Engineer: How does a binder grip a site made of exposed backbone, a small hydrophobic patch and scattered charges?

Analyst: It has to supply hydrogen-bond partners and close nonpolar packing together. Here a nanobody faces that problem on a DUF4154 domain-containing protein from Sphingomonas. All structures and changes in binding are computed, and no measurement confirms them.

Engineer: The target sequence is: MPAAIVFEPNNTSSLAEASAIERAVGSGISIGNATIRTRRVPVTALDSLKGYRVAFVTTGTRADYDQIAAVATRHGVVTITSDRSCVLTARCVVGIENGTRVQITVSRSAARAVKARFGSAFLMLVKEI

The starting nanobody is: QVQLQESGGGLVQAGGSLRLSCAASGTTVSTNKMGWYRQAPGKEREFVATIHTDDDTKYADSVKGRFTISRDNAKNTVYLQMNSLKPEDTAVYYCAVKAMASYNSRFYGIYWGQGTQVTVSS

Structure prediction before any mutation:
Amino acid sequence: MPAAIVFEPNNTSSLAEASAIERAVGSGISIGNATIRTRRVPVTALDSLKGYRVAFVTTGTRADYDQIAAVATRHGVVTITSDRSCVLTARCVVGIENGTRVQITVSRSAARAVKARFGSAFLMLVKEI
Amino acid sequence: QVQLQESGGGLVQAGGSLRLSCAASGTTVSTNKMGWYRQAPGKEREFVATIHTDDDTKYADSVKGRFTISRDNAKNTVYLQMNSLKPEDTAVYYCAVKAMASYNSRFYGIYWGQGTQVTVSS
């Protein structure tokens, strides 16, 4: 299953973040019965998201969060971010915060907008907002 | 190490009430997210209710207004008050806690109790 990495080509930190996501995923990670592989999608080509179920949203694309959210909603794409503000404003569905312990946050309204379905055990592990 | 012991299940007539209890050891109910789940025969385990460390509660739509999750920190126990019970509430009810997945882990996991049977007759 392909996952998009949404990035801004003219933003050095967005490019670095995209590379870090690619390294973390490597040749693929297994989630359920699917293997996730990443592919970069620049903010100038957001229509490409129609072919994806999941998109990692780099923080360097903050200026485009509204547009990214609108396209993700239209195509049912679950967005994953490390930027808490994207989740708090319901423009991203899933937030991952790295600290002493990994915390996962889910926006209920954003999840509903993209028609995301999460397993009930996963929802025990997350903070729903 | 973490152990959850449910009690209070049984047979009850439709419209009746039950209170389930979940006594915890090896973890603290006041500092961890706690929840109740249920599993009917032939179905997947489903969410019923959770209580977060700040006392924020959430309920499945099917039980809102009828069920109440609460905790007693002094007894290290979580409760599920079930009112206006219906035959479709018949299930094994499981207590759950979100706690460190293993000693010294950066990740959380879920620990489950053994379950208690609730049967609602029409």

Numbering runs sequentially along each chain, without an antibody scheme. Each variant edits the parent, the best binder so far.

Take Met34Val, Gly35Gln, Lys98Ser and Phe107Glu. In CDR1, Met34 and Gly35 graze target Met124. In CDR3, Lys98 rests on target Leu125 and hydrogen-bonds to its backbone, while Phe107 lies against target Val102.

Analyst: Predicted affinity decreases sharply, and no reliable pose emerges. Serine's short reach or glutamate's charge beside valine could contribute, but the edits cannot be separated.

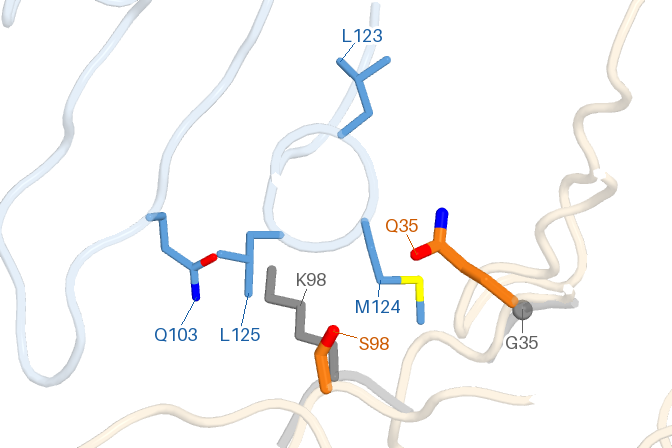
Lys98Ser and Gly35Gln on the parent's pose near target Met124 and Leu125, with old side chains gray, new ones orange and target residues blue. Each close-up shows one of several predicted models, with close polar atoms joined by dashes; the text goes by what most predictions agree on, which may be fewer bonds.

Engineer: What about Met100Pro? This CDR3 methionine packs against target Arg101.

Analyst: Predicted affinity increases, making this the parent. Proline keeps the Arg101 contact, and its ring may stiffen the loop in a suitable shape.

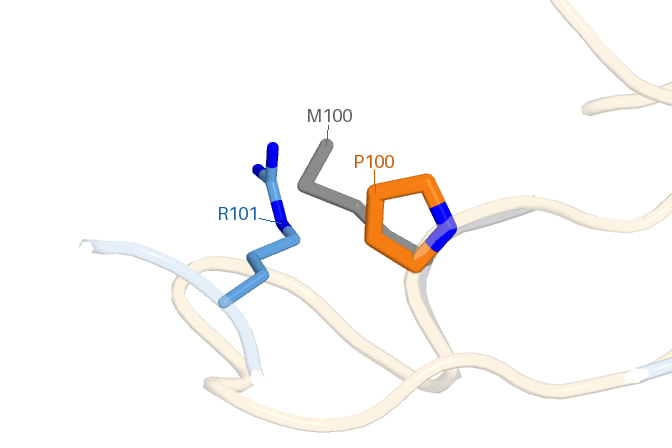
Met100Pro beside target Arg101.

Engineer: And Gly35Ile, where glycine only brushes target Met124?

Analyst: This edit alone brings a large decrease in predicted affinity, with no dependable pose. There is probably too little room for a bulky side chain, which also fits the glutamine variant.

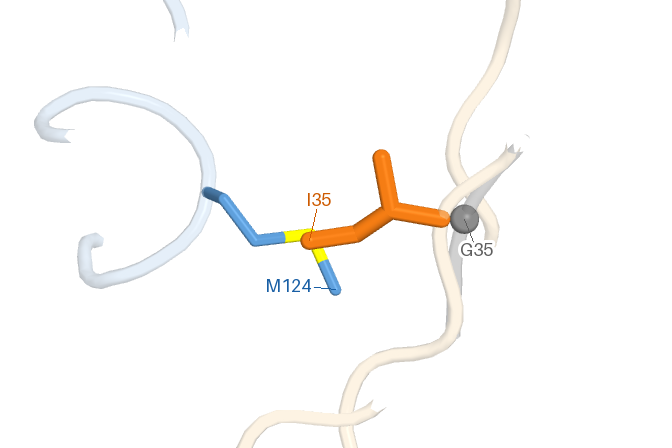
Gly35Ile on the parent's pose near target Met124.

Engineer: Consider Lys33Met with Tyr108Leu. Lys33, in CDR1, hydrogen-bonds to the target backbone at Leu123, Met124 and Val126, and packs on Met124. Tyr108, in CDR3, leans on target Arg101 and Gln103, hydrogen-bonding to the latter.

Analyst: Predicted affinity decreases steeply, leaving the binding geometry uncertain. Neither new side chain can donate a hydrogen bond, so either loss could matter.

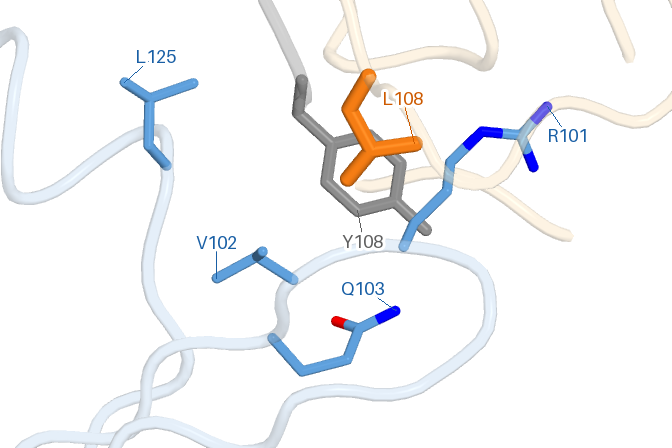
Tyr108Leu on the parent's pose near target Arg101 and Gln103.

Engineer: How do Lys33Trp, Asp54Arg, Val97Met and Ile110Phe fare? Lys33 makes those backbone bonds, and CDR2's Asp54 forms a salt bridge with target Lys127. In CDR3, Val97 grazes target Met124, while Ile110 covers target Ala121, Met124 and Leu125.

Analyst: The decrease in predicted affinity is large, with no trustworthy pose. Arginine could repel Lys127 and the aromatic rings could crowd the patch, but no cause is isolated.

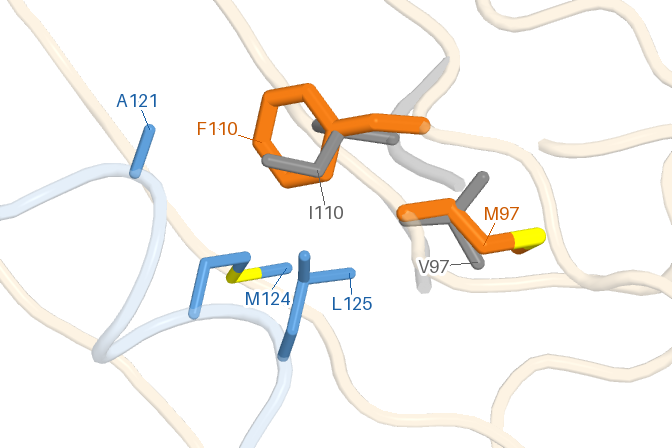
Ile110Phe and Val97Met on the parent's pose near target Ala121, Met124 and Leu125.

Engineer: Now Lys58Arg and Lys98Arg. Lys58, in CDR2, touches target Glu128 and the similarly charged target Arg108. Lys98 holds target Leu125 by packing and a backbone bond.

Analyst: Together they increase predicted affinity and become the parent. Arg58 hydrogen-bonds to the Glu128 backbone, though it remains near Arg108. Arg98 keeps the Leu125 contacts and adds packing on target Met124. Arginine's longer reach and broad donor group may help at either position.

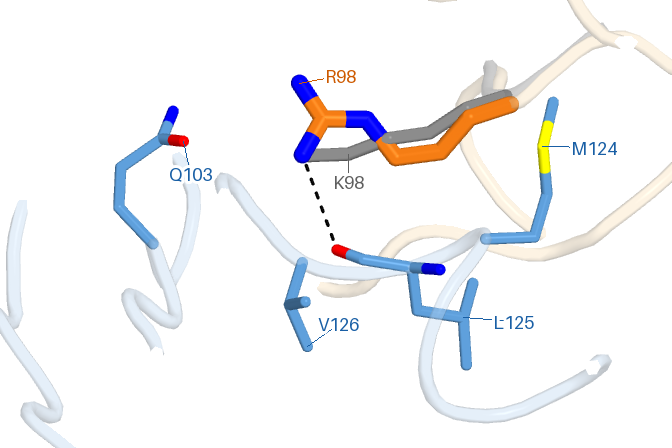
Lys98Arg beside target Met124, Leu125 and Val126.

Engineer: What of Lys33Ala, Asp56Met, Arg98Thr and Pro100Gly? Lys33 and Arg98 bond to the target backbone, CDR2's Asp56 pairs with target Lys127, and Pro100 meets target Arg101.

Analyst: Predicted affinity decreases greatly, and the pose is unresolved. The variant removes long donors, a salt-bridge partner and loop rigidity at once, so the blame is unclear.

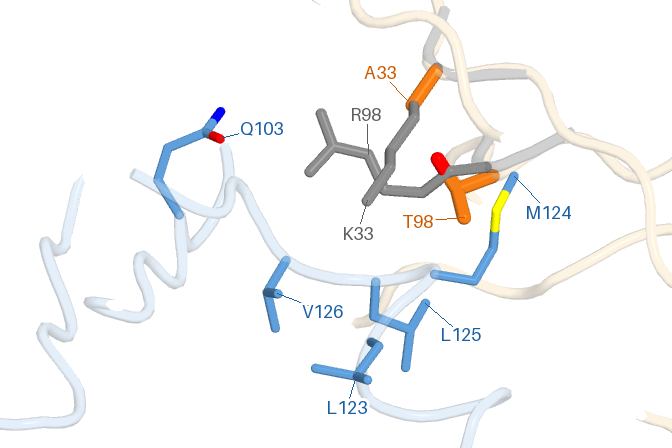
Arg98Thr and Lys33Ala on the parent's pose near target Leu123 through Val126.

Engineer: Suppose the only edit is Lys33Gly, at the residue bonding to target Leu123, Met124 and Val126.

Analyst: That suffices for a sharp decrease in predicted affinity, without a credible pose. Lysine's ammonium group probably anchors a cluster of backbone carbonyls. Methionine, tryptophan and alanine could not reproduce that either.

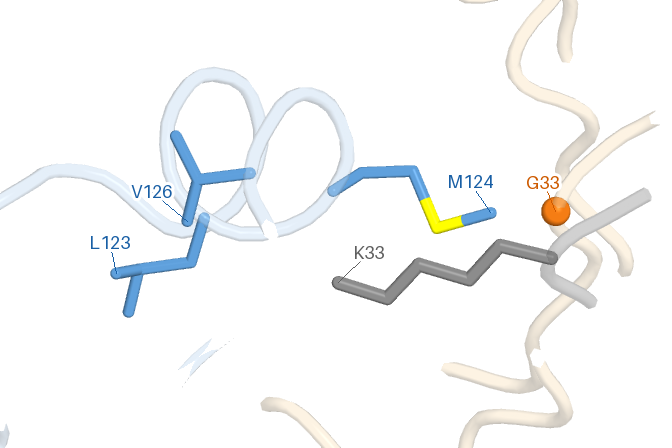
Lys33Gly on the parent's pose near target Leu123, Met124 and Val126.

Engineer: Take Thr28Ser, Asp55Gly, Pro100Leu and Tyr103Trp, spread over the CDRs. Only Pro100 has a consistent target contact, with Arg101.

Analyst: Here predicted affinity decreases. Leu100 still touches Arg101, but the binder's Tyr108 no longer does, and the other new residues make no lasting contact. Losing proline may loosen CDR3, though the accompanying edits could contribute.

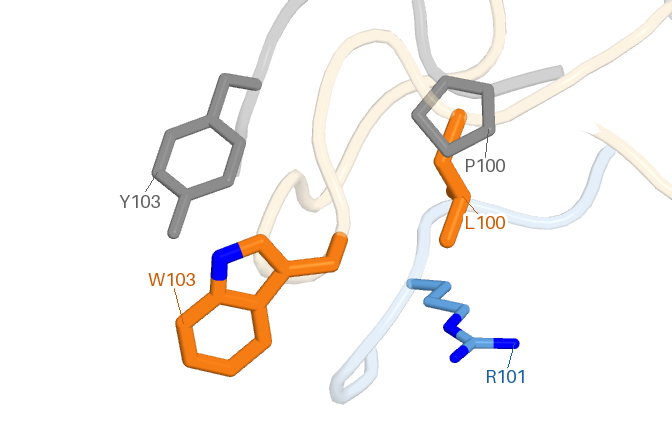
Pro100Leu and Tyr103Trp, with target Arg101.

Engineer: And Ala96Leu, Phe107Met, Tyr108Val and Gly109Glu, all in CDR3? Ala96 and Gly109 skim target Met124 and Leu125, respectively. Phe107 packs on target Val102, while Tyr108 packs on target Arg101 and bonds to target Gln103.

Analyst: They decrease predicted affinity heavily, and no convincing pose remains. Removing both rings may weaken packing along this target segment, but added bulk or charge could also interfere.

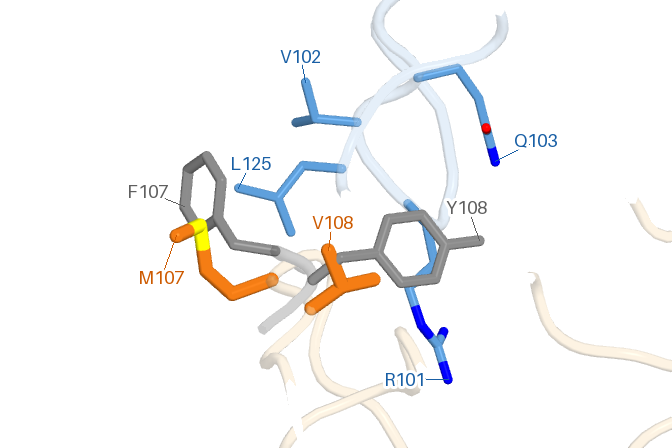
Tyr108Val and Phe107Met on the parent's pose near target Arg101, Val102 and Gln103.

Engineer: What does Gly109Lys do, given glycine's faint contact with target Leu125?

Analyst: Predicted affinity is essentially unchanged, so the parent stays. Lysine also just grazes Leu125, and probably extends into solvent.

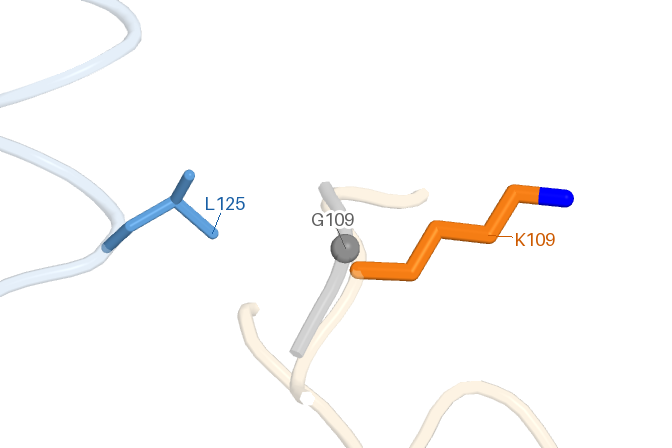
Gly109Lys beside target Leu125.

Engineer: And Gly109Arg, at that same glycine beside target Leu125?

Analyst: Again predicted affinity holds about level, and the parent stays. Arginine scarcely meets Leu125, while binder Arg106 loses its bond to the target's Gly99 backbone. Positive charge at 109 seems to find no partner.

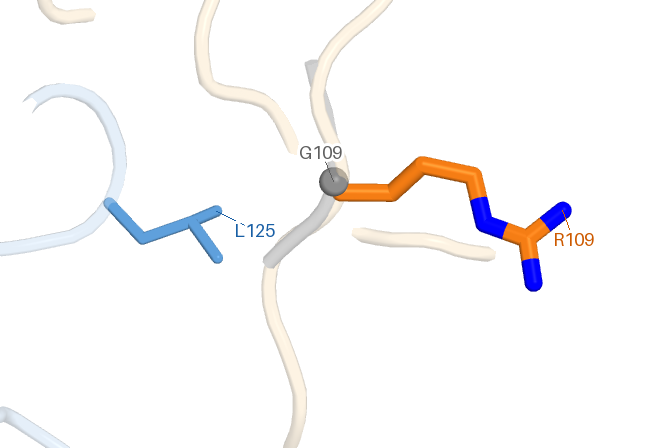
Gly109Arg beside target Leu125.

Engineer: Consider Thr50Tyr in CDR2, where threonine lightly touches target Met124.

Analyst: There is no appreciable change in predicted affinity, and the edit is not kept. Tyrosine packs against target Glu128 and hydrogen-bonds to it, but binder Arg58 loses its own bond there. The gain and loss may cancel.

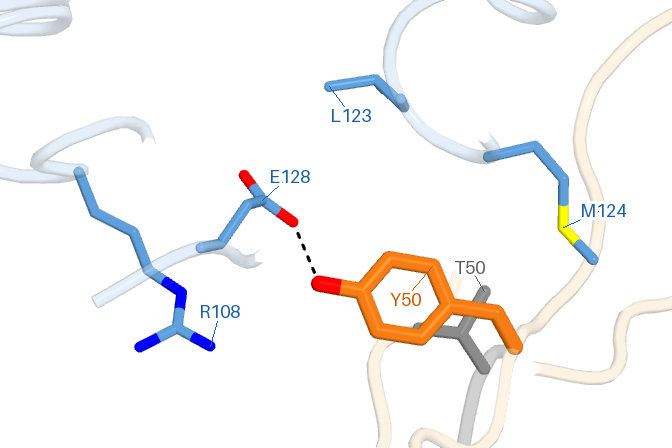
Thr50Tyr near target Met124 and Glu128.

Engineer: How about Val97Leu with Arg106Leu? Val97 brushes target Met124. Arg106, in CDR3, bonds to the target's Gly99 backbone and pairs backbone to backbone with target Val102.

Analyst: The pair decreases predicted affinity. Leu97 still only grazes Met124, although binder Ala96 now packs there. Leu106 retains the Val102 pairing but loses the Gly99 bond, a plausible cost of removing a side-chain donor.

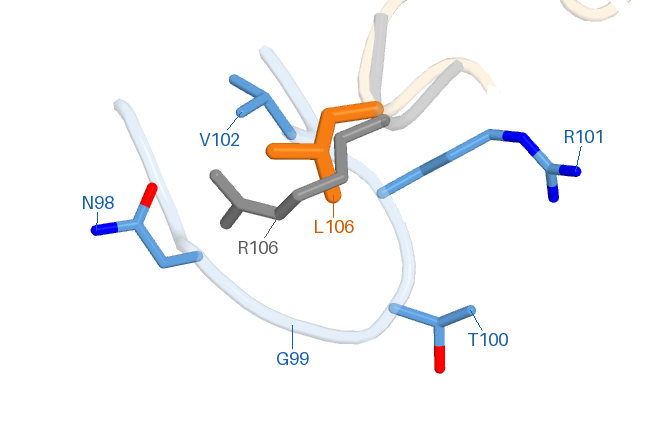
Arg106Leu near target Gly99 and Val102.

Engineer: Take Thr28Ser, Thr31Ile, His52Glu and Ile110Val. The CDR1 threonines have no regular target contact. His52, in CDR2, rests on target Lys127, and Ile110 spans target Ala121, Met124 and Leu125.

Analyst: Predicted affinity increases, and this becomes the parent. Ser28 and Ile31 stay clear of the target, while Glu52 merely skims target Val126 and Lys127. Val110 keeps Met124 and Leu125, as the binder's Trp112 takes up Ala121 and its Ala96 packs on Met124. Binder Arg98 leaves Met124 and shifts its backbone bond from Leu125 to Val126, and Asp56 loses its salt bridge. The smaller valine may let the patch repack, but no edit can be credited alone.

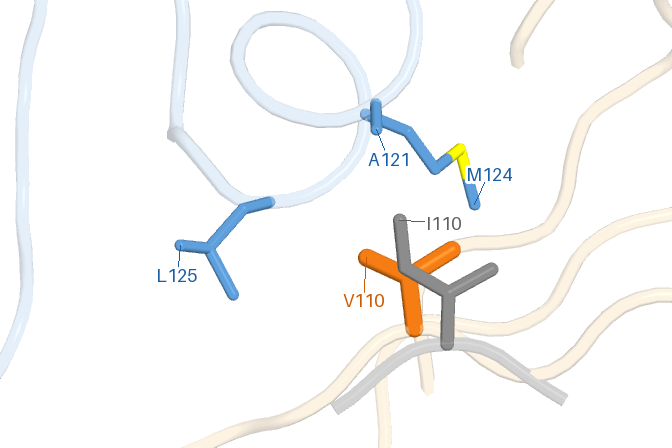
Ile110Val beside target Ala121, Met124 and Leu125.

Engineer: What about Lys33Ile, Val97Ile, Arg98His and Pro100Glu? Lys33 makes its backbone bonds, Val97 grazes target Met124, Arg98 holds target Leu125 and Val126, and Pro100 touches target Arg101.

Analyst: A steep decrease in predicted affinity follows, with no reliable pose. Losing the lysine could explain it, judging by Lys33Gly, though the other edits may add to it.

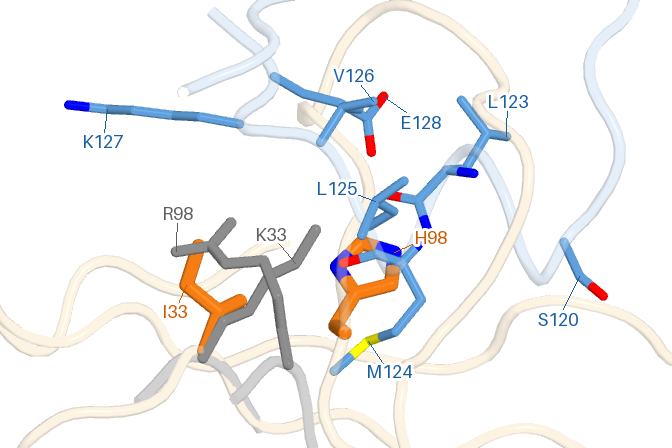
Arg98His and Lys33Ile on the parent's pose near target Leu123 through Val126.

Engineer: Which design is best overall?

Analyst: The one carrying Thr28Ser, Thr31Ile, His52Glu, Lys58Arg, Lys98Arg, Met100Pro and Ile110Val. Its predicted affinity is far above the start's, with moderate confidence in the modelled interface.

Its sequence is: QVQLQESGGGLVQAGGSLRLSCAASGTSVSINKMGWYRQAPGKEREFVATIETDDDTRYADSVKGRFTISRDNAKNTVYLQMNSLKPEDTAVYYCAVRAPASYNSRFYGVYWGQGTQVTVSS

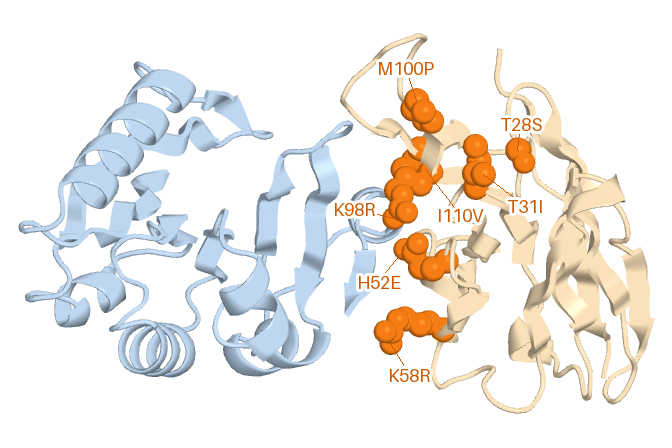
The whole final complex, with the target pale blue, the binder pale orange and side chains differing from the start as orange spheres.

Engineer: So what does this target want from a binder?

Analyst: The predictions favor long, positively charged donors aimed at its backbone. Binder Lys33, facing Leu123, Met124 and Val126, has the clearest support. Arginines at 58, 98 and 106, reaching target Glu128, Val126 and Gly99, are supported only by combined edits.

They also favor close packing over target Ala121, Met124 and Leu125, supplied by binder Tyr37, Ala96, Val110 and Trp112. Along target Arg101 and Val102, proline is preferred at binder position 100, with the aromatic Phe107 and Tyr108 retained.

Avoid stripping the charged donor from binder position 33 or adding bulk at 35. Positive charge at 109 brings no predicted gain, nor does a tyrosine at 50 whose new bond comes at a neighbor's expense.